The target is the ribosomal silencing factor RsfS from Alphaproteobacteria.

Target sequence: MLNAQATEAASDVRPADHSDAGATANEIDPALVLETVQTVLDDNKAEDIVSFDLRNRTSVSDHMVICSGRSTTHVGALAEYMRQDLKKIGADIVAITGTGQGDWICVDANSVVVHIFRPEVRAYYQLEKMWDPKFDVNANANAA

Starting binder: SEDAKEEFEREFRRFFKLLKKYRKELKERVPDEEPAEDIMKILARTAGRRYLRKGFSKDRAEEFMEEFR

Computed backbone of the complex, before any changes:
């Protein structure tokens, strides 16, 4: 119990914010947010998980994740578990929205936006279509 | 930097063009209007929050939202 104070200066090579760099910066690596989301969804049996890298395509978010839950209860549980795990890593949940029936929930974690649908609702909206290269490619095809 | 802001706004405008195209195809596939409007509002508000978090003005964000209609 007496030796805990001998290792005080483990990482003070950087001259700037050597005292509180990890506690107050609140900059969560988008890759860590994405990994946390994917792990929560996989561990809790979300189905048909698809991830889109949007960093060079749009300014909406760095990543969008779309998945399915088996029931309205499962969709709600996935969102709740995701909220808990994102909070543990210090990620900020900007908004949680949906259609009010648990058929669809959108979790906005800033760099990663997650859509959790019931399968029939997912087929209804076909949100993945927005990111299909064939859908996007025709935005500038006026001159030909 | 100004180059980064111009790039962000160009990508932001492209998103709204994609959103308008997606809205049109959704309405052609599904005749009910209220579910289509709900997802459009969520997608547009998500983009608007990102725009503001990047430090752009609220007045400019409101102009985009009006133009979306």
């Amino acid at each position: 119990m007496l030796n805990a104070q001998a290792t005080e200066a483990a990482s003070d090579v950087r001259p700037a914010d050597h005292s509180d760099a990890g506690a107050t910066a609140n900059e969560i690596d988008p890759a860590l947010v994405l990994e946390t989301v994917q792990t929560v969804l996989d561990d809790n049996k979300a189905e048909d998980i698809v991830s889109f890298d949007l960093r060079n395509r749009t300014s909406v978010s760095d990543h969008m994740v779309i998945c399915s839950g088996r029931s309205t209860t499962h969709v709600g549980a996935l969102a709740e578990y995701m909220r808990q795990d994102l909070k543990k890593i210090g990620a900020d949940i900007v908004a949680i929205t949906g259609t009010g029936q648990g058929d669809w929930i959108c979790v906005d974690a800033n760099s990663v936006v997650v859509h959790i649908f019931r399968p029939e609702v997912r087929a209804y909206y076909q949100l993945e279509k927005m990111w299909d290269p064939k859908f996007d490619v025709n935005a500038n095809a006026n001159a030909a | 930097s100004e180059d980064a802001k111009e790039e962000f706004e160009r990508e932001f405008r492209r998103f709204f063009k994609l959103l308008k195209k997606y809205r049109k195809e959704l309405k052609e596939r599904v005749p009910d209007e209220e579910p289509a409007e709900d997802i459009m509002k969520i997608l547009a508000r998500t983009a608007g929050r990102r725009y503001l978090r990047k430090g752009f003005s609220k007045d400019r964000a409101e102009e985009f939202m009006e133009e979306f209609r």

All structures and binding outcomes here are computed predictions, with no experiment behind them.

## A4K and L43F

Put simply, A4K with L43F is predicted to make the binder stick less tightly. Position 4 stays off the interface, while F43, in the second helix, keeps target L127 and adds M64. Binder F8 and R50 lose hydrogen bonds to target S59, so the ring may disturb the fit. The starting design remains the parent, the best design so far, from which each mutant is made.

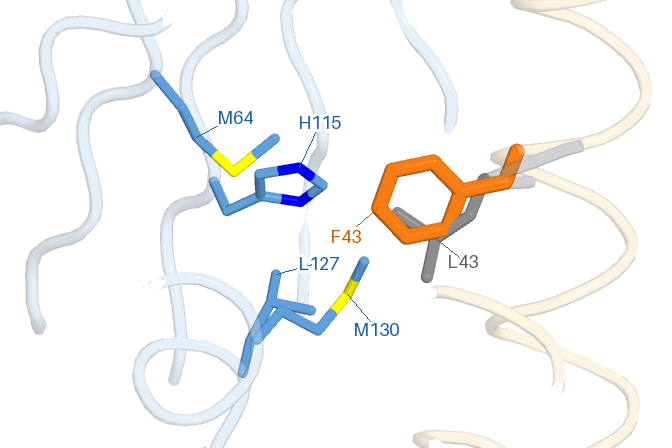
L43F beside target M64, L127 and M130, with the old side chain gray, the new one orange and target residues blue. Only one of the repeated predictions is pictured each time, with dashes for its possible hydrogen bonds; the description keeps to bonds found in a majority of the models.

## F15W, L26F and D32Q

There is reason to expect that F15W, L26F and D32Q together make binding much weaker. No reliable complex emerges. In the parent's first helix, F15 rests against target V60, M130 and W131, and L26 against Y125, while D32 only grazes Y124. The larger rings may not fit.

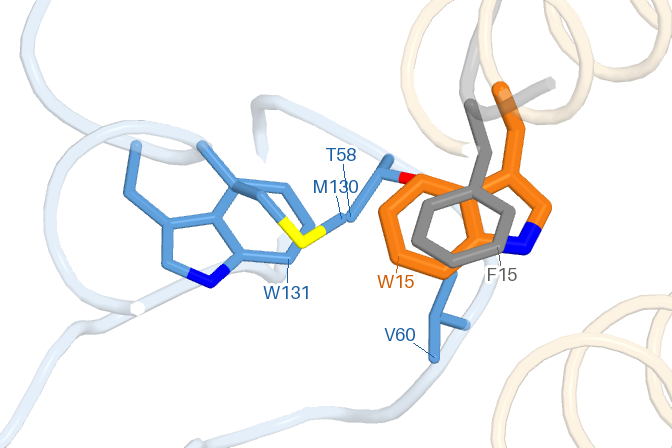
F15W with target T58, V60, M130 and W131.

## R14A and L26K

Carrying R14A and L26K, the binder is predicted to bind far worse than the parent. It finds no dependable placement. R14 hardly reaches target R57, so the likelier cause is putting a charge where L26 covered the target's Y125 ring.

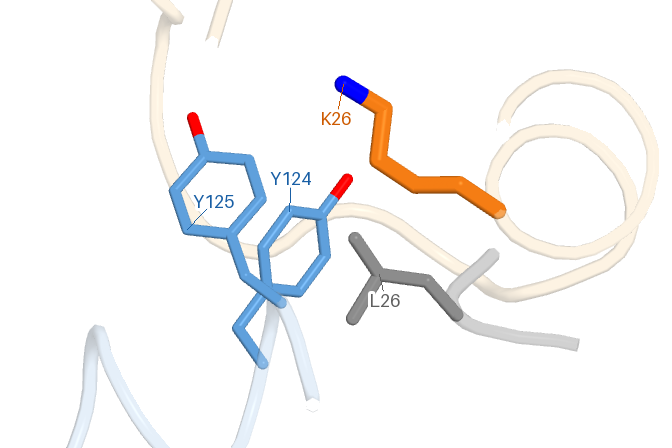
L26K with target Y124 and Y125.

## F15Y, I39F and I42V

F15Y, I39F and I42V make the binder stick more tightly in the model. Y15 keeps the old ring's partners. In the second helix, F39 retains target W104 and Y125 and adds F117 and L127, while V42 trades G98 for T97. Fuller packing among the target's aromatic rings plausibly helps, though no substitution is tested alone. This mutant becomes the parent.

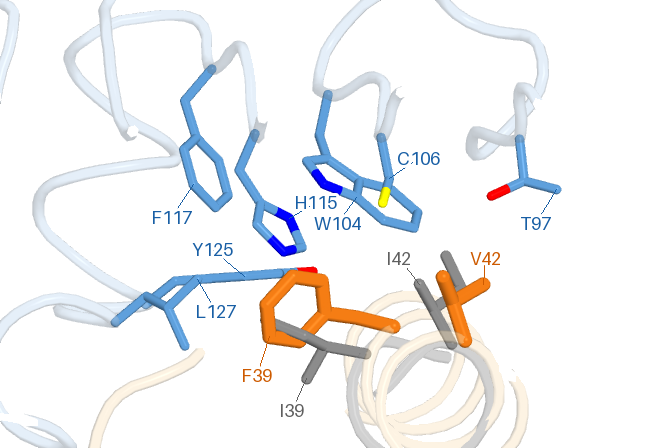
I39F and I42V with target T97, W104, C106, F117, Y125 and L127.

## R53Y and K54L

Expect R53Y with K54L to make binding much weaker. Binder R53 forms a salt bridge with target D92, which neutral tyrosine replaces with a hydrogen bond. Position 54 has no lasting contact either way. The binder also shifts, and its E11 lets go of target S59.

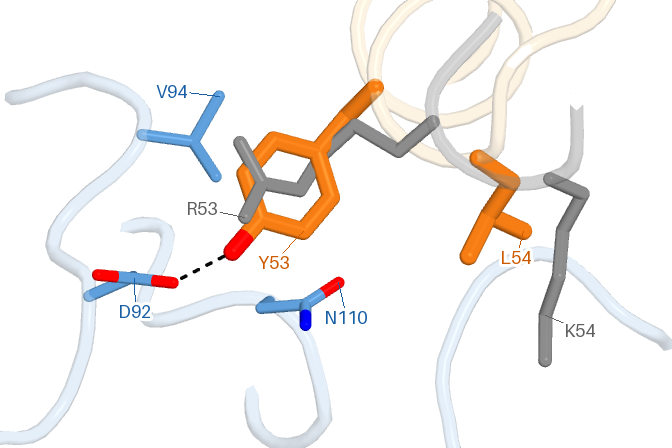
R53Y and K54L with target D92, V94 and N110.

## R29P and R53H

With R29P and R53H, predicted binding falls far below the parent's. The complex is too uncertain to read. Proline cannot reproduce R29's hydrogen bonds to the backbone of target Y124 and Y125, and mostly neutral histidine is a poor partner for target D92's charge.

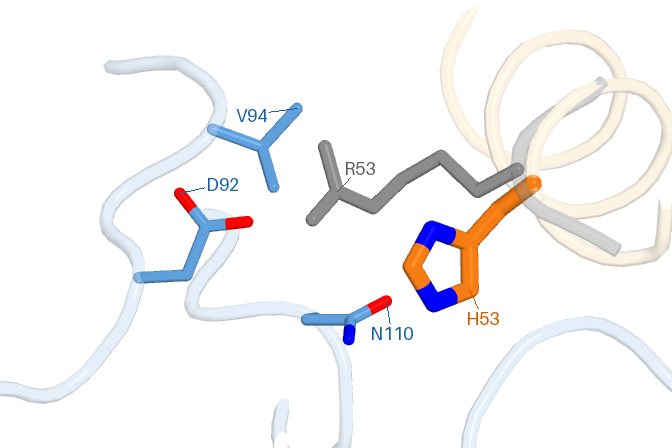
R53H laid onto the parent's pose, with target D92, V94 and N110.

## E11P, L19K and F39L

In short, E11P, L19K and F39L are predicted to loosen the binder's hold greatly. The binder shifts, and each position loses a target partner: S59 for P11, M130 for K19 and F117 for L39. Proline may also distort the first helix.

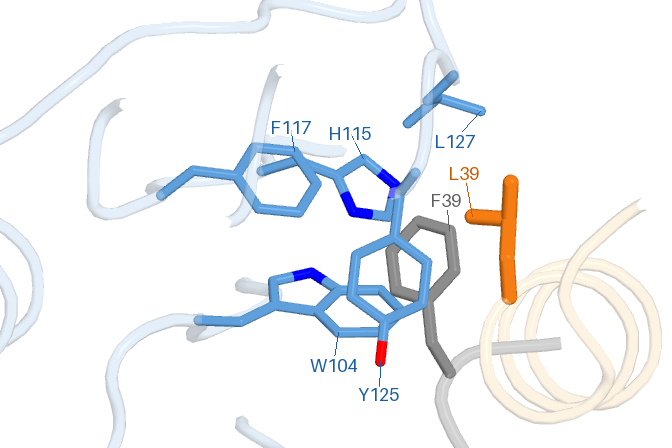
F39L with target W104, F117, Y125 and L127.

## Y22F and R50A

The model suggests that Y22F with R50A weakens binding. F22 still lies against target L127, M130 and F135, but lacks the hydroxyl that bonded to Y125's backbone. A50 keeps target V60 but gives up the salt bridge to D62 and hydrogen bonds to N110. Nonpolar contact alone seems insufficient.

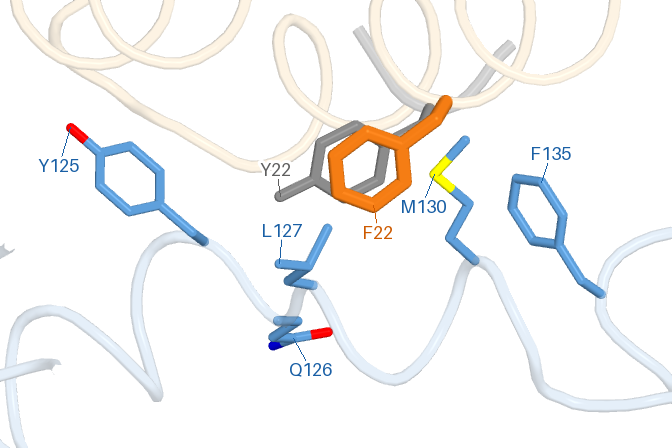
Y22F with target Y125, Q126, L127, M130 and F135.

## F39I and T46H

Bearing F39I and T46H, the binder is expected to bind worse than the parent. H46 adds hydrogen bonds to target D108 and the V60 backbone, but I39, like leucine before it, falls short of target F117. New polar contacts may not make up for the missing ring.

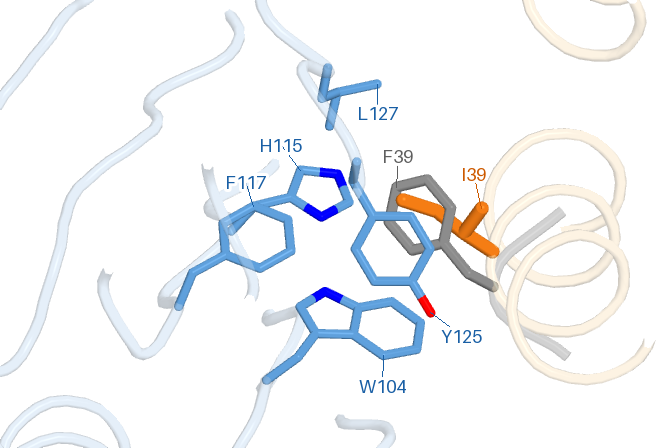
F39I with target W104, F117, Y125 and L127.

## L18F, L26F and R29P

Put simply, L18F, L26F and R29P give a far looser predicted grip. No trustworthy arrangement appears. The parent's L18 and L26 lean on target F135 and Y125, where bigger rings may crowd, and proline again removes R29's hydrogen bonding. Their effects cannot be separated.

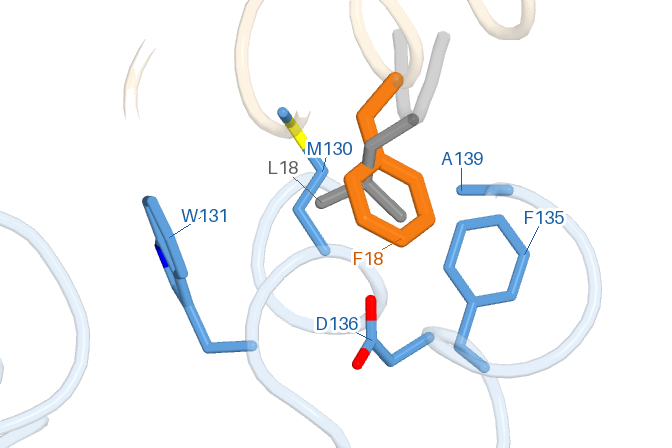
L18F with target M130, W131, F135 and D136.

## L18H and V30G

There is reason to expect much weaker binding from L18H and V30G. Polar H18 leaves target F135 and only brushes M130, while G30, in the binder's loop, loses target Y125. Binder K21 and Y22 also come off F135, suggesting that L18 helps secure this hydrophobic patch.

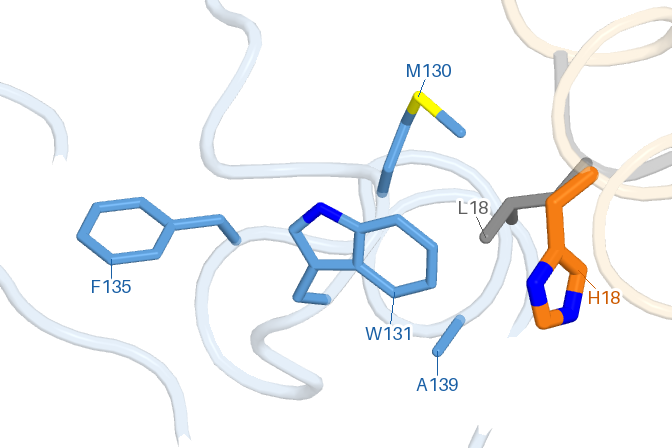
L18H with target M130, W131 and F135.

## F8H, R29W and R49K

Carrying F8H, R29W and R49K, the binder trails the parent in predicted binding. H8 loses the backbone hydrogen bond to target S59. W29 lies along target Q126 and K129 without arginine's hydrogen bonds. K49 keeps its charge but not the salt bridge to target D108, perhaps because lysine is shorter.

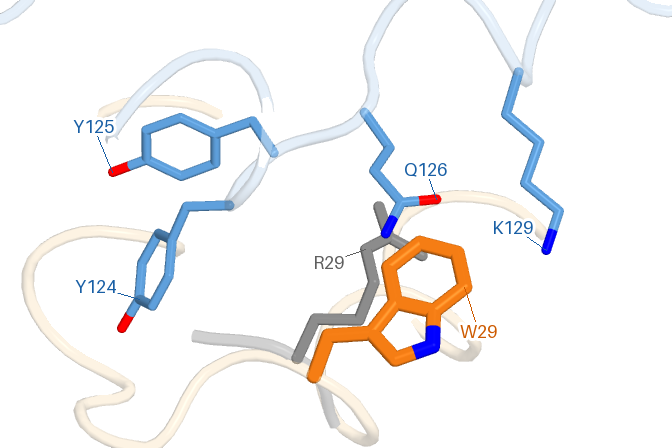
R29W with target Y124, Y125, Q126 and K129.

## E11A, R14E and Y15K

E11A, R14E and Y15K make the modelled binder stick much less tightly. A11 cannot hydrogen bond to target S59, and E14 reverses the charge that pairs with target D136 in this parent. K15 keeps target W131 but loses V60 and M130, a nonpolar surface that probably prefers a ring.

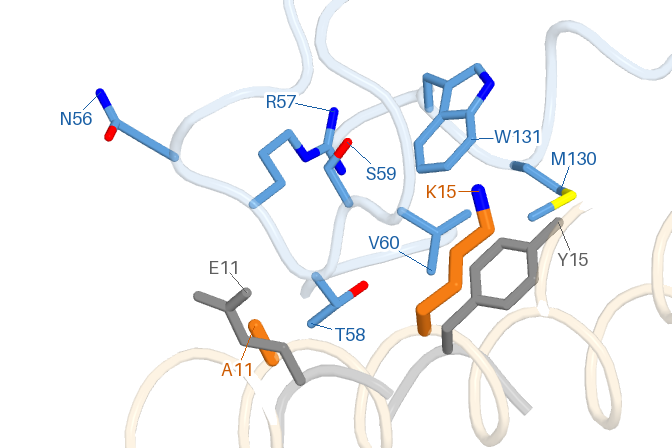
Y15K and E11A with target T58, S59, V60, M130 and W131.

## L19Q and K21Y

Expect L19Q with K21Y to weaken binding greatly. The model cannot settle on a complex. Glutamine puts a polar group where L19 met target M130, and tyrosine replaces a lysine that lay along target F135 and hydrogen bonded to its backbone. Either could matter.

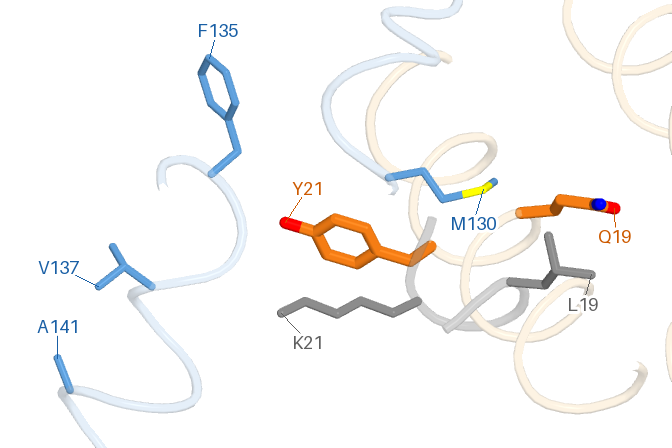
K21Y and L19Q with target M130 and F135.

## R14A and R29K

With R14A and R29K, the binder is predicted to bind far worse than the parent. Neither new residue holds a target contact, so the D136 salt bridge and the bonds to Y124 and Y125 disappear. Position 29 seems to need arginine's hydrogen-bonding tip as well as its charge.

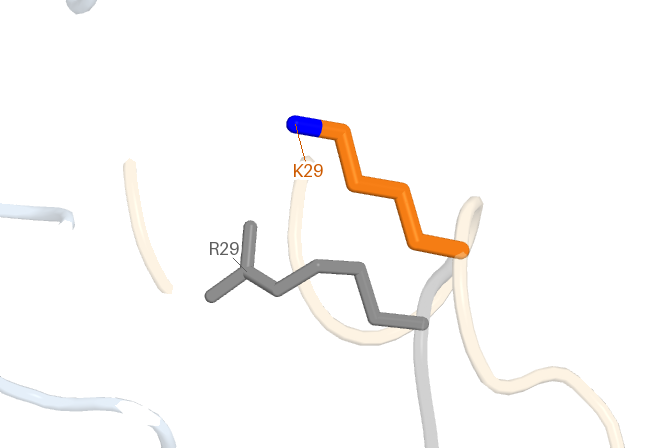
R29K, with the old binder laid onto the new pose and no target residue near enough to draw.

## A36S and R53H

In short, A36S and R53H sharply loosen the predicted hold. Position 36 is marginal, skimming target Y125 before and Q101 after. H53, like tyrosine, swaps the salt bridge with target D92 for a hydrogen bond, and binder E11 again loses target S59. The charge pair may steady the whole binder.

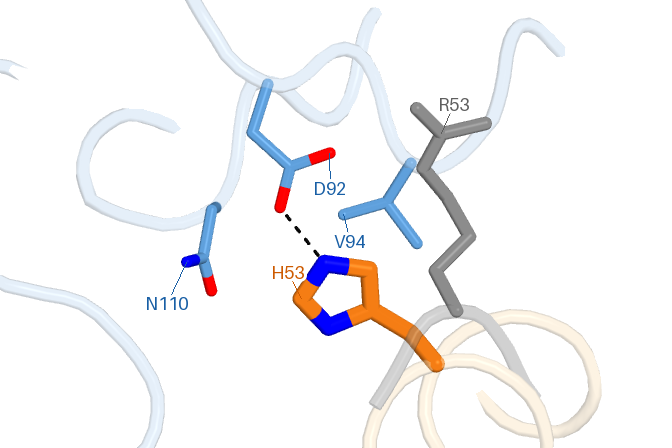
R53H with target D92, V94 and N110, the old binder laid onto the new pose.

## Y15F, V30E and P31I

The model suggests that Y15F, V30E and P31I make binding much weaker. F15 keeps tyrosine's partners and I31 still touches target Y124, but E30 loses target Y125. A charge replacing nonpolar valine is the clearest suspect, though contacts alone hardly explain so large a drop.

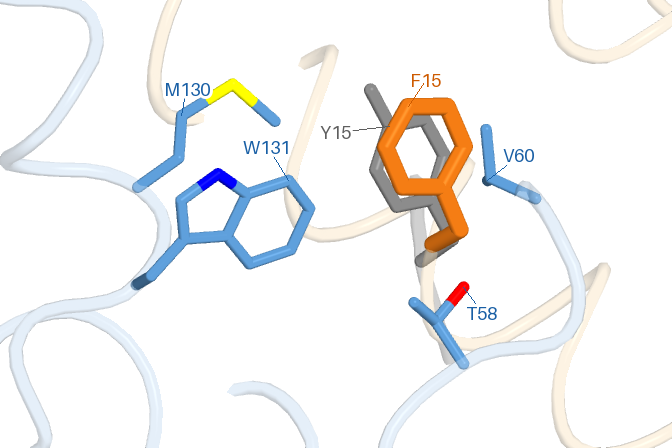
Y15F with target T58, V60, M130 and W131.

## F8L and Y51L

Bearing F8L and Y51L, the binder is predicted to bind better than the parent. The substituted positions do not explain why: L8 loses the hydrogen bond to target S59, and position 51 stays off the interface. The gain may be indirect, as binder F12 now meets target V60, and R50 bonds to the V60 backbone and trades D62 for D108. Both substitutions are kept.

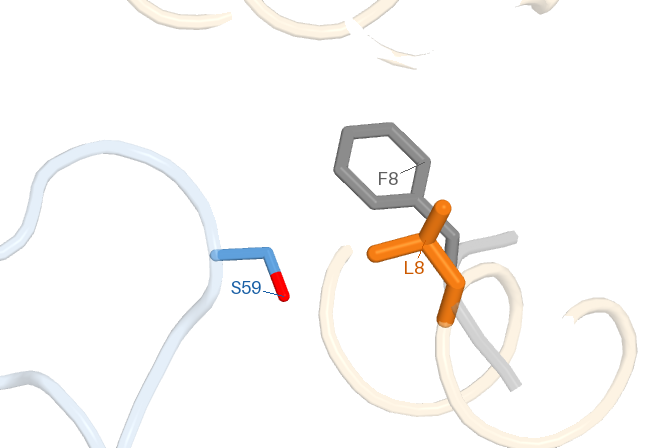
F8L with target S59.

## What RsfS wants

The best design carries F8L, F15Y, I39F, I42V and Y51L, and its predicted binding is far better than the starting binder's.

Final sequence: SEDAKEELEREFRRYFKLLKKYRKELKERVPDEEPAEDFMKVLARTAGRRLLRKGFSKDRAEEFMEEFR

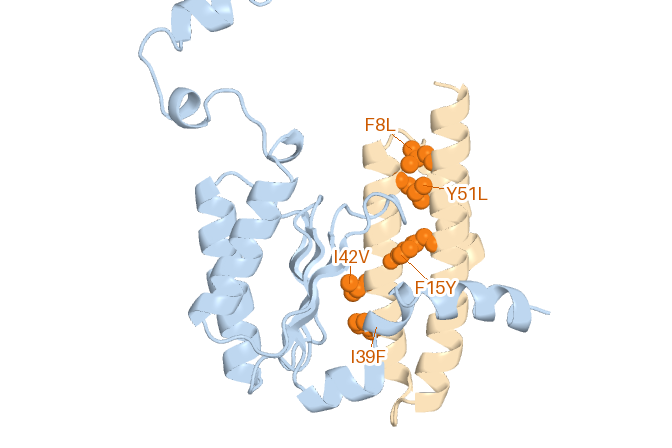
The final complex, with the target pale blue, the binder pale orange and side chains changed from the start as orange spheres.

Substitutions came in groups, so lessons about single positions are inferences. The predictions favor a hydrophobic center. Binder Y15, L18, L19 and Y22 cover the patch around target M130 and F135, while L26, V30 and P31 meet Y124 and Y125. Phenylalanine at 39 reaches target F117 where leucine and isoleucine do not, with a small nonpolar V42 nearby against W104.

Around that center, the predictions favor specific polar partners: binder E11 for target S59, E25 for K129, and the Y22 hydroxyl and R29 for the backbone at Y124 and Y125. Arginines at 49, 50 and 53 suit target D108, N110 and D92.

They argue against replacing those arginines, even with lysine, against proline at 11 or 29, and against polar or charged side chains at 18, 19, 26 and 30. Extra bulk is no general remedy either, as mutants with tryptophan at 15 or phenylalanine at 18, 26 or 43 all fare worse in the model.